The starting design is an antibody Fv that sits against a largely helical face of a DUF2019 domain-containing protein from Bacillales. All structures here are predicted, and every outcome comes from scoring their interfaces rather than from measurement.

Target: MELEKIIKNCIESAIEYGVSAYEVVVNSRKTNKLYDKQYKNFKFLKKHPNGVEALFHLLEHPNLYVRYTSAIHLLSVNEKEAKEVILAVASLSESLNFDSYYLLEEWDNGNLKEYYS

Starting design: VH: EVQLVQSGAEVKKPGASVKVSCKASGYTFTDFDMHWVRQAPGQGLEWIGGIDPEDGETKYRQKFQGRVTMTADTSTSTVYMELSSLRSEDTAVYYCARDAEDEELGYEVFGAGVWGQGTLVTVSS VL: DVQVTQSPSSLSASVGDRVTITCRSSQSVTKYLRLNSLSWYLHKPGKAPQLLIYEISKRASGVPDRFSGSGSGTDFTLTISSLQPEDFATYYCMQEDDEVSTFGQGTKVEIK

This is the structural model for those sequences.
Amino acid sequence: MELEKIIKNCIESAIEYGVSAYEVVVNSRKTNKLYDKQYKNFKFLKKHPNGVEALFHLLEHPNLYVRYTSAIHLLSVNEKEAKEVILAVASLSESLNFDSYYLLEEWDNGNLKEYYS
Amino acid sequence: EVQLVQSGAEVKKPGASVKVSCKASGYTFTDFDMHWVRQAPGQGLEWIGGIDPEDGETKYRQKFQGRVTMTADTSTSTVYMELSSLRSEDTAVYYCARDAEDEELGYEVFGAGVWGQGTLVTVSS
Amino acid sequence: DVQVTQSPSSLSASVGDRVTITCRSSQSVTKYLRLNSLSWYLHKPGKAPQLLIYEISKRASGVPDRFSGSGSGTDFTLTISSLQPEDFATYYCMQEDDEVSTFGQGTKVEIK
Repeated sequence: MELEKIIKNCIESAIEYGVSAYEVVVNSRKTNKLYDKQYKNFKFLKKHPNGVEALFHLLEHPNLYVRYTSAIHLLSVNEKEAKEVILAVASLSESLNFDSYYLLEEWDNGNLKEYYS
Repeated sequence: EVQLVQSGAEVKKPGASVKVSCKASGYTFTDFDMHWVRQAPGQGLEWIGGIDPEDGETKYRQKFQGRVTMTADTSTSTVYMELSSLRSEDTAVYYCARDAEDEELGYEVFGAGVWGQGTLVTVSS
Repeated sequence: DVQVTQSPSSLSASVGDRVTITCRSSQSVTKYLRLNSLSWYLHKPGKAPQLLIYEISKRASGVPDRFSGSGSGTDFTLTISSLQPEDFATYYCMQEDDEVSTFGQGTKVEIK
């Protein structure tokens, strides 16, 4: 699959997941399917020879869910820059604010490294 | 009323295949995932796999990978499970089961909430 | 595939007893930021299984309030606060991950 299509899949699935996960009433089954879809797409992008560079470009995407998800996958690559983006996105969204601090605490404790390295 | 009605009992020889049907009624067929679960004599419940009837996506437990095929026919609201290369240890009651619906909010949740009556598959020489 | 172990494998109890059954995953199958998907089932001979609890702690329709579920991470519990004669059955948990769902091996509850 060509890089441009992989990036498109990441963008679309991050948006779909973000809309579902941060609704007032969360549909847990739908949200988990969308979580799995975006997670697999981003892991696939990261494995591509130019994938890490593409992830860094996605940190500037106009959609906040795309920026947030891309930053999570970059924590293992450039922790400082990834955290800055996560916190900046969280400051723009009340729904992401709580989740971002929980996320960063779990990353710092080592609990996320199996999933997002 | 939501119902899952399965095809009748089957007797097969080792090496054959079996195809069990599960006809759904009383709900929108493509809105809920379907599971297949079996219980061999004296054994516990074993999840075989699942299918999303909206797009046909399947997931199978590793031990069945390569021997099981699940399909959905939206025109008849029927899910099928085909198990090939049968062995005596495949003797079991096979169930289809639909994901549950959250009672207050009405959306699909993970959990086998509605079950078919079961189909006995016997594999003997 | 993830292993799911129930404890105990069987138990005997009297009507009115509080019964606790545990379910433990060999690995956490819940990815962080993914919602937990664990359910509990009752199974009696000659009948299809019956969903008791979904999403860890939510009772399915028609399930008496003596049944409750709890837990997080790798450890989950089904509690029957006051065992009734009709609660004689085998109980199963089931966990979902993004690849497969896995049943525990079952817990047979016998009434003394």

Numbering is sequential along each chain. Antibody residues are marked VH or VL, and unmarked residues belong to the target. Acidic side chains, including VH Asp33, VH Asp99 and VL Glu96, surround the target's Arg29, while VH Asp33 and VH Asp52 pair with Lys33. CDR-H3 covers the loop from Val25 to Asn27, and CDR-L1 runs from Ser28 past Tyr35 to a hydrophobic patch around Leu103, Leu112 and Tyr115. This design is the first template, the running best on which each mutant is built.

The first mutant, VH Tyr107 to Phe with VL Ser37 to Arg, scores far below the template. The original residues hydrogen-bond to the Val26 backbone and to Asn32, respectively. Losing their hydroxyls or crowding in an arginine may be responsible, but the mutant cannot be placed reliably enough to tell.

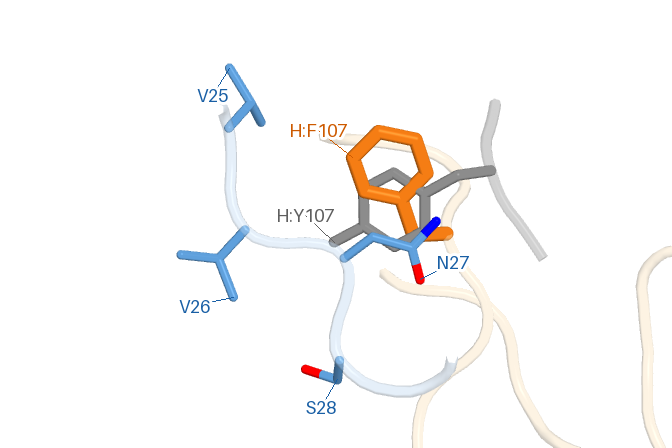
VH Tyr107 to Phe is shown near Val26 and Asn27, with the old side chain gray, the new one orange and target residues blue. The close-ups each come from a single predicted structure, whose polar contacts are dashed; the text follows the consensus of the predictions, so the two can differ.

Changing VL Lys31 to Leu and VL Glu96 to Ala also scores far below the template. The lysine rests on Tyr115, and the glutamate makes a salt bridge to Arg29 that alanine cannot form. No dependable pose emerges, so the cause remains open.

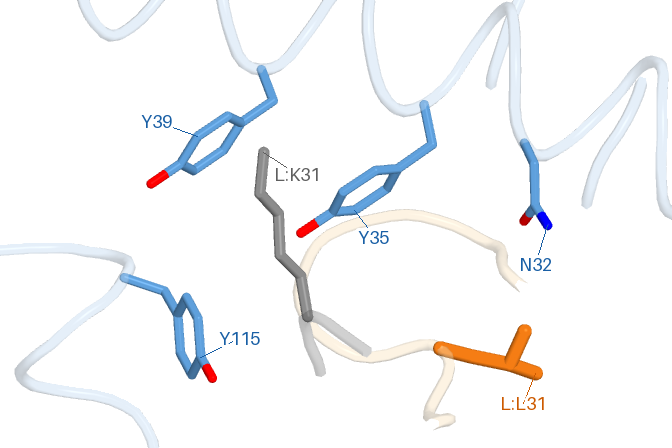
VL Lys31 to Leu is laid onto the template's pose, near Tyr35, Tyr39 and Tyr115.

With VH Glu108 to Gln and VH Phe110 to Gln, the mutant scores above the template. VH Gln108 gives up a salt bridge to Arg29 but still lies against it. VH Gln110 keeps the phenylalanine's contact with Arg29, reaches Ser28 and hydrogen-bonds to Asn32, which loses its bond to VL Ser37. Amides plausibly suit this polar stretch, though neither mutation can be credited alone. Both are carried forward.

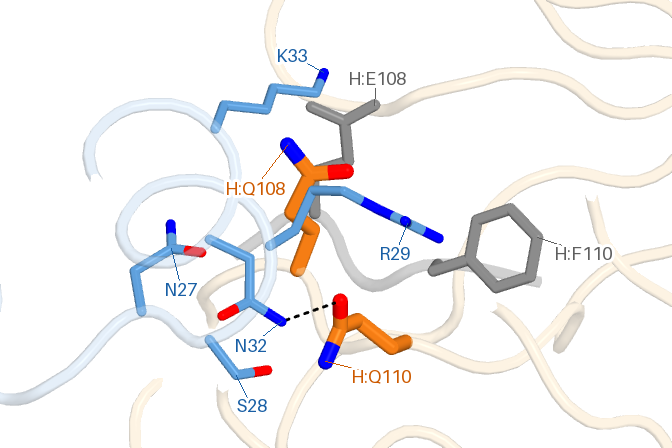
VH Glu108 to Gln and VH Phe110 to Gln appear beside Ser28, Arg29 and Asn32.

VH Leu105 to Asn, paired with VL Leu33 to Tyr, scores below the new template. The asparagine only grazes Val25, where leucine supplies a nonpolar partner. VL Tyr33 retains Tyr35 and Leu103 but loses Leu112 and Tyr116, suggesting poorer hydrophobic packing at both sites.

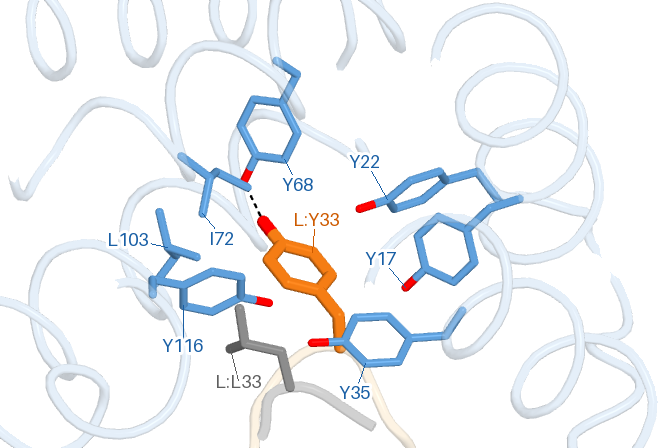
VL Leu33 to Tyr is drawn among Tyr35, Leu103 and Tyr116.

When VL Leu33 to Tyr comes instead with VL Leu35 to Met, the result scores far below the template. The tyrosine exchanges Leu103 and Leu112 for Tyr115, while the methionine keeps its predecessor's contacts and adds Val26. Meanwhile VH Leu105 leaves Val25 and VH Gln110 leaves Ser28, so the longer side chains may disturb the seating of CDR-H3.

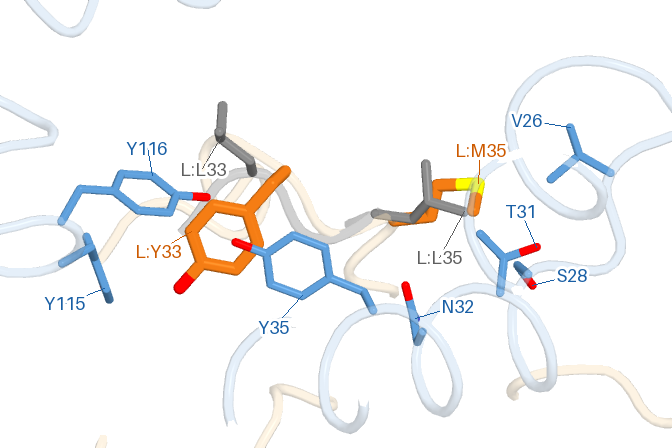
VL Leu33 to Tyr and VL Leu35 to Met are shown with Val26, Ser28, Tyr35 and Tyr115.

The single mutation VL Leu35 to Ile scores above the template. Both isomers lie against Ser28 and Thr31 and make a backbone hydrogen bond to Asn32. The differences arise elsewhere: VH Gln108 gains a backbone-to-backbone bond with Ser28, and VL Ser28 a backbone bond to Tyr115, although VL Leu33 loses Leu103 and Leu112. Branching nearer the backbone may seat the loops more favorably. The isoleucine joins the template.

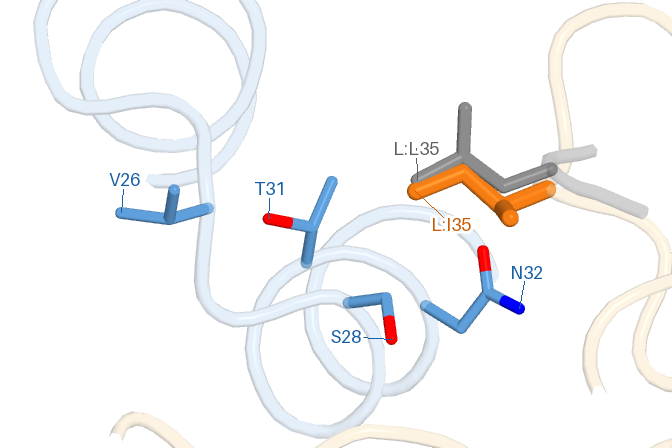
VL Leu35 to Ile is seen beside Ser28, Thr31 and Asn32.

A mutant carrying VL Leu33 to Val and VL Ile35 to His scores below the template. The valine keeps Tyr35 and adds Tyr115, but the histidine leaves Ser28, Thr31 and Asn32 for Tyr35, Tyr39 and a hydrogen bond to Asp36. The antibody shifts, breaking the salt bridges from VH Asp99 to Arg29 and VH Asp33 to Lys33. New bonds to Arg29 apparently fail to compensate.

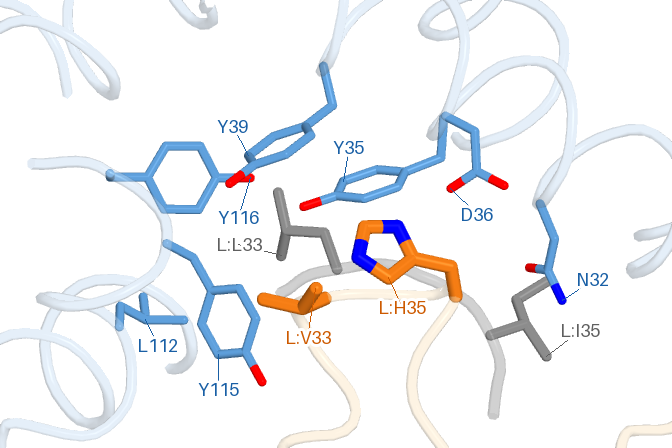
VL Leu33 to Val and VL Ile35 to His appear with Tyr35, Asp36, Tyr39 and Tyr115.

Together, VH Gln110 to Gly and VL Ile35 to Leu score far below the template. Glycine has no side chain to bond with Asn32 and scarcely reaches Arg29. The restored leucine misses Thr31, the pose moves, and VH Gln108 loses its backbone bond to Ser28. The reversal undoes an earlier gain, and removing the amide probably adds to the cost.

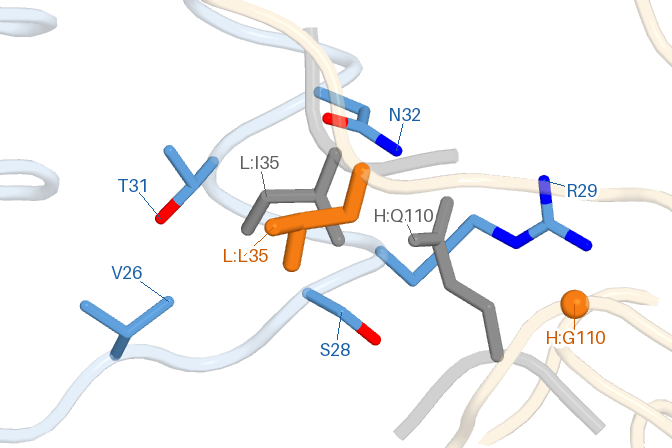
VH Gln110 to Gly and VL Ile35 to Leu are drawn near Ser28, Arg29, Thr31 and Asn32.

VH Asp33 to Arg with VL Tyr32 to Asn scores about level with the template. The arginine forfeits a salt bridge to Lys33 and brings positive charge near Arg29. The asparagine meets Tyr115 in place of Tyr102, Leu103 and Leu112. As the pose shifts, new packing by VL Thr30 and VL Leu33 may offset these losses, but the contacts do not fully explain the tolerance. Neither mutation is kept.

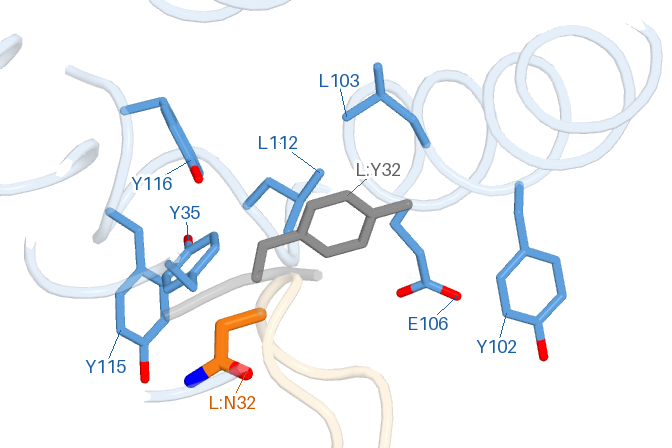
VL Tyr32 to Asn is shown among Tyr102, Leu103, Leu112 and Tyr115.

Combining VH Tyr107 to Val with VL Tyr32 to Pro gives a mutant that scores far above the template. The valine keeps Asn27 and trades Val26 for Val25. The proline gives up Tyr102 and a hydrogen bond to the Leu103 backbone, but nestles against Leu103, Leu112 and Tyr115 and makes a backbone bond to Tyr35. Neighboring VL Leu33 moves from Tyr35 to the target's Asp99. Compact nonpolar side chains may fit these surfaces better, and proline may stiffen CDR-L1, but the contributions cannot be separated. Both enter the template.

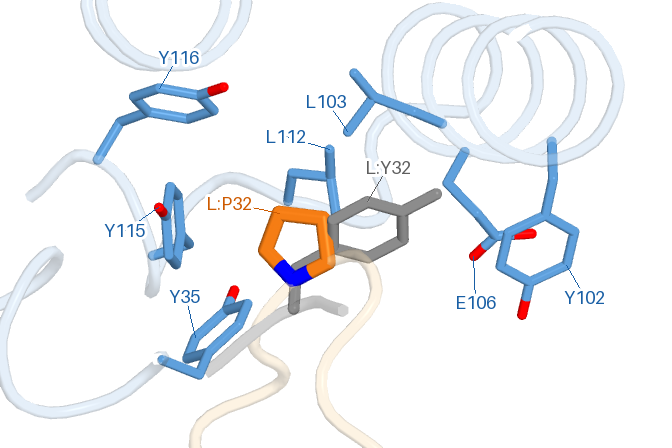
VL Tyr32 to Pro is seen with Tyr35, Leu103, Leu112 and Tyr115.

VL Ser28 to Gly and VL Thr30 to Glu leave the score essentially unchanged. The serine only brushes Glu114, and neither the glycine nor the threonine has a steady partner. The glutamate skims the patch around Leu112. Both positions seem peripheral, and although VL Glu96 loses its salt bridge to Arg29, no net cost shows. The template stays as it is.

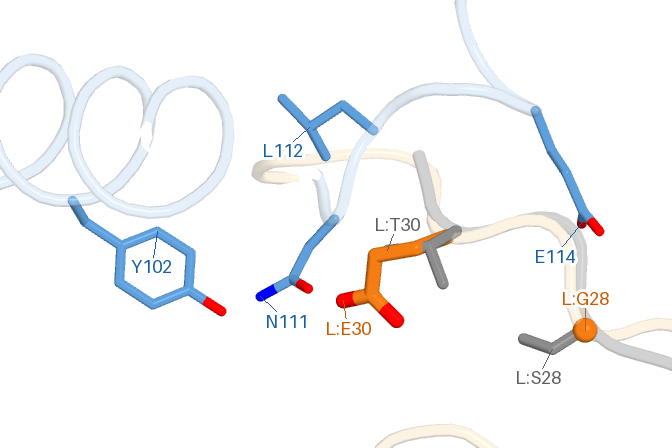
VL Ser28 to Gly and VL Thr30 to Glu appear near Tyr102, Leu112 and Glu114.

With VH Val109 to Ile and VL Asp98 to Pro, the score falls below the template's. Either residue at VH 109 hardly reaches Ser28. The proline keeps contact with Asp36 while removing a like charge, which should help. However, Arg29 loses its bonds to VH His35, VH Asp99 and VL Glu96 and turns to VH Asp31 and VH Asp52, an exchange that may outweigh the relief.

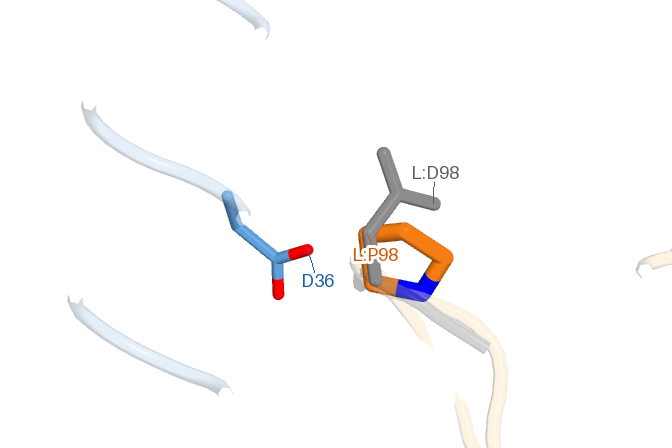
VL Asp98 to Pro is drawn beside Asp36.

The pairing of VH Asp99 to Gln and VH Gln108 to Thr scores far below the template. VH Gln99 offers Arg29 a neutral hydrogen bond in place of a salt bridge, and Arg29 again leaves VH His35 for VH Asp31 and VH Asp52. The threonine preserves the existing contacts and adds a bond to Asn27. Lost charge pairing is a plausible cause, though it is not tested alone.

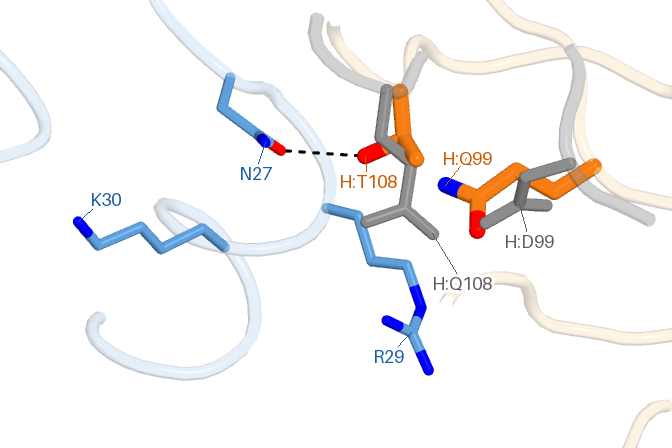
VH Asp99 to Gln and VH Gln108 to Thr are shown with Asn27 and Arg29.

Mutating VL Leu33 to Lys and VL Ile35 to Arg puts the score far below the template's. The lysine keeps Tyr68 but leaves the target's Asp99 for Tyr17, Tyr35 and Ile72. The arginine loses Thr31 while reaching Val26 and the Ala21 backbone. VH Val107 and VL Lys31 also lose packing. Burying charges in largely nonpolar surroundings probably costs more than the new contacts return.

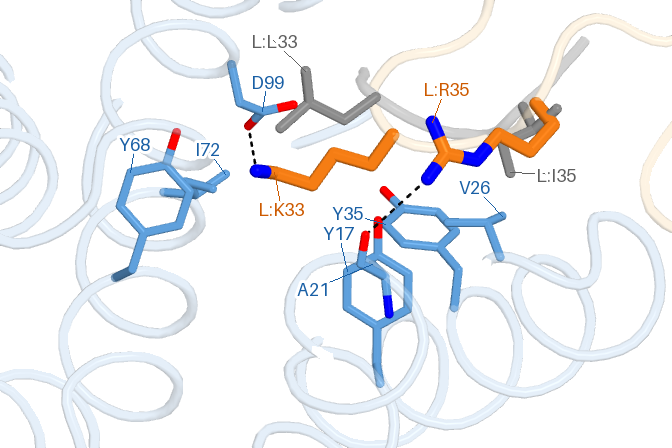
VL Leu33 to Lys and VL Ile35 to Arg appear among Tyr17, Ala21, Val26, Tyr68 and Ile72.

The best design overall carries VH Tyr107 to Val, VH Glu108 to Gln, VH Phe110 to Gln, VL Tyr32 to Pro and VL Leu35 to Ile. It scores far above the start, and its interface is predicted with confidence.

Final design: VH: EVQLVQSGAEVKKPGASVKVSCKASGYTFTDFDMHWVRQAPGQGLEWIGGIDPEDGETKYRQKFQGRVTMTADTSTSTVYMELSSLRSEDTAVYYCARDAEDEELGVQVQGAGVWGQGTLVTVSS VL: DVQVTQSPSSLSASVGDRVTITCRSSQSVTKPLRINSLSWYLHKPGKAPQLLIYEISKRASGVPDRFSGSGSGTDFTLTISSLQPEDFATYYCMQEDDEVSTFGQGTKVEIK

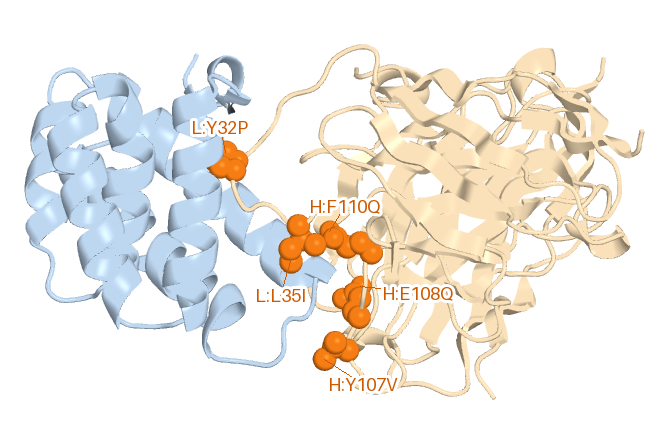
The final complex shows the target in pale blue and the antibody in pale orange, with side chains that differ from the start as orange spheres.

Against this target, the predictions favor an acidic, hydrogen-bonding cradle for Arg29, formed by VH Asp33, VH His35, VH Asp99 and VL Glu96, with VH Asp52 paired to Lys33. Not every charge is essential, since neutral glutamines at VH 108 and VH 110 serve well along Ser28, Arg29 and Asn32. On the nonpolar surfaces, they favor modest aliphatic side chains: VH Leu105 and VH Val107 at Val25, VL Pro32 against Leu103, Leu112 and Tyr115, and VL Leu33 beside it. VL Arg34 retains a salt bridge to Asp36, and VL Ile35 at Ser28 and Thr31 is the only gain traced to a single mutation.

The things to avoid are inferred from paired mutations: aromatic or charged replacements at VL 33, long or polar ones at VL 35, removal of the VH 110 side chain, and changes that break the pairing of VH Asp99 with Arg29. Added contacts seldom improve predicted binding when they unseat these anchors.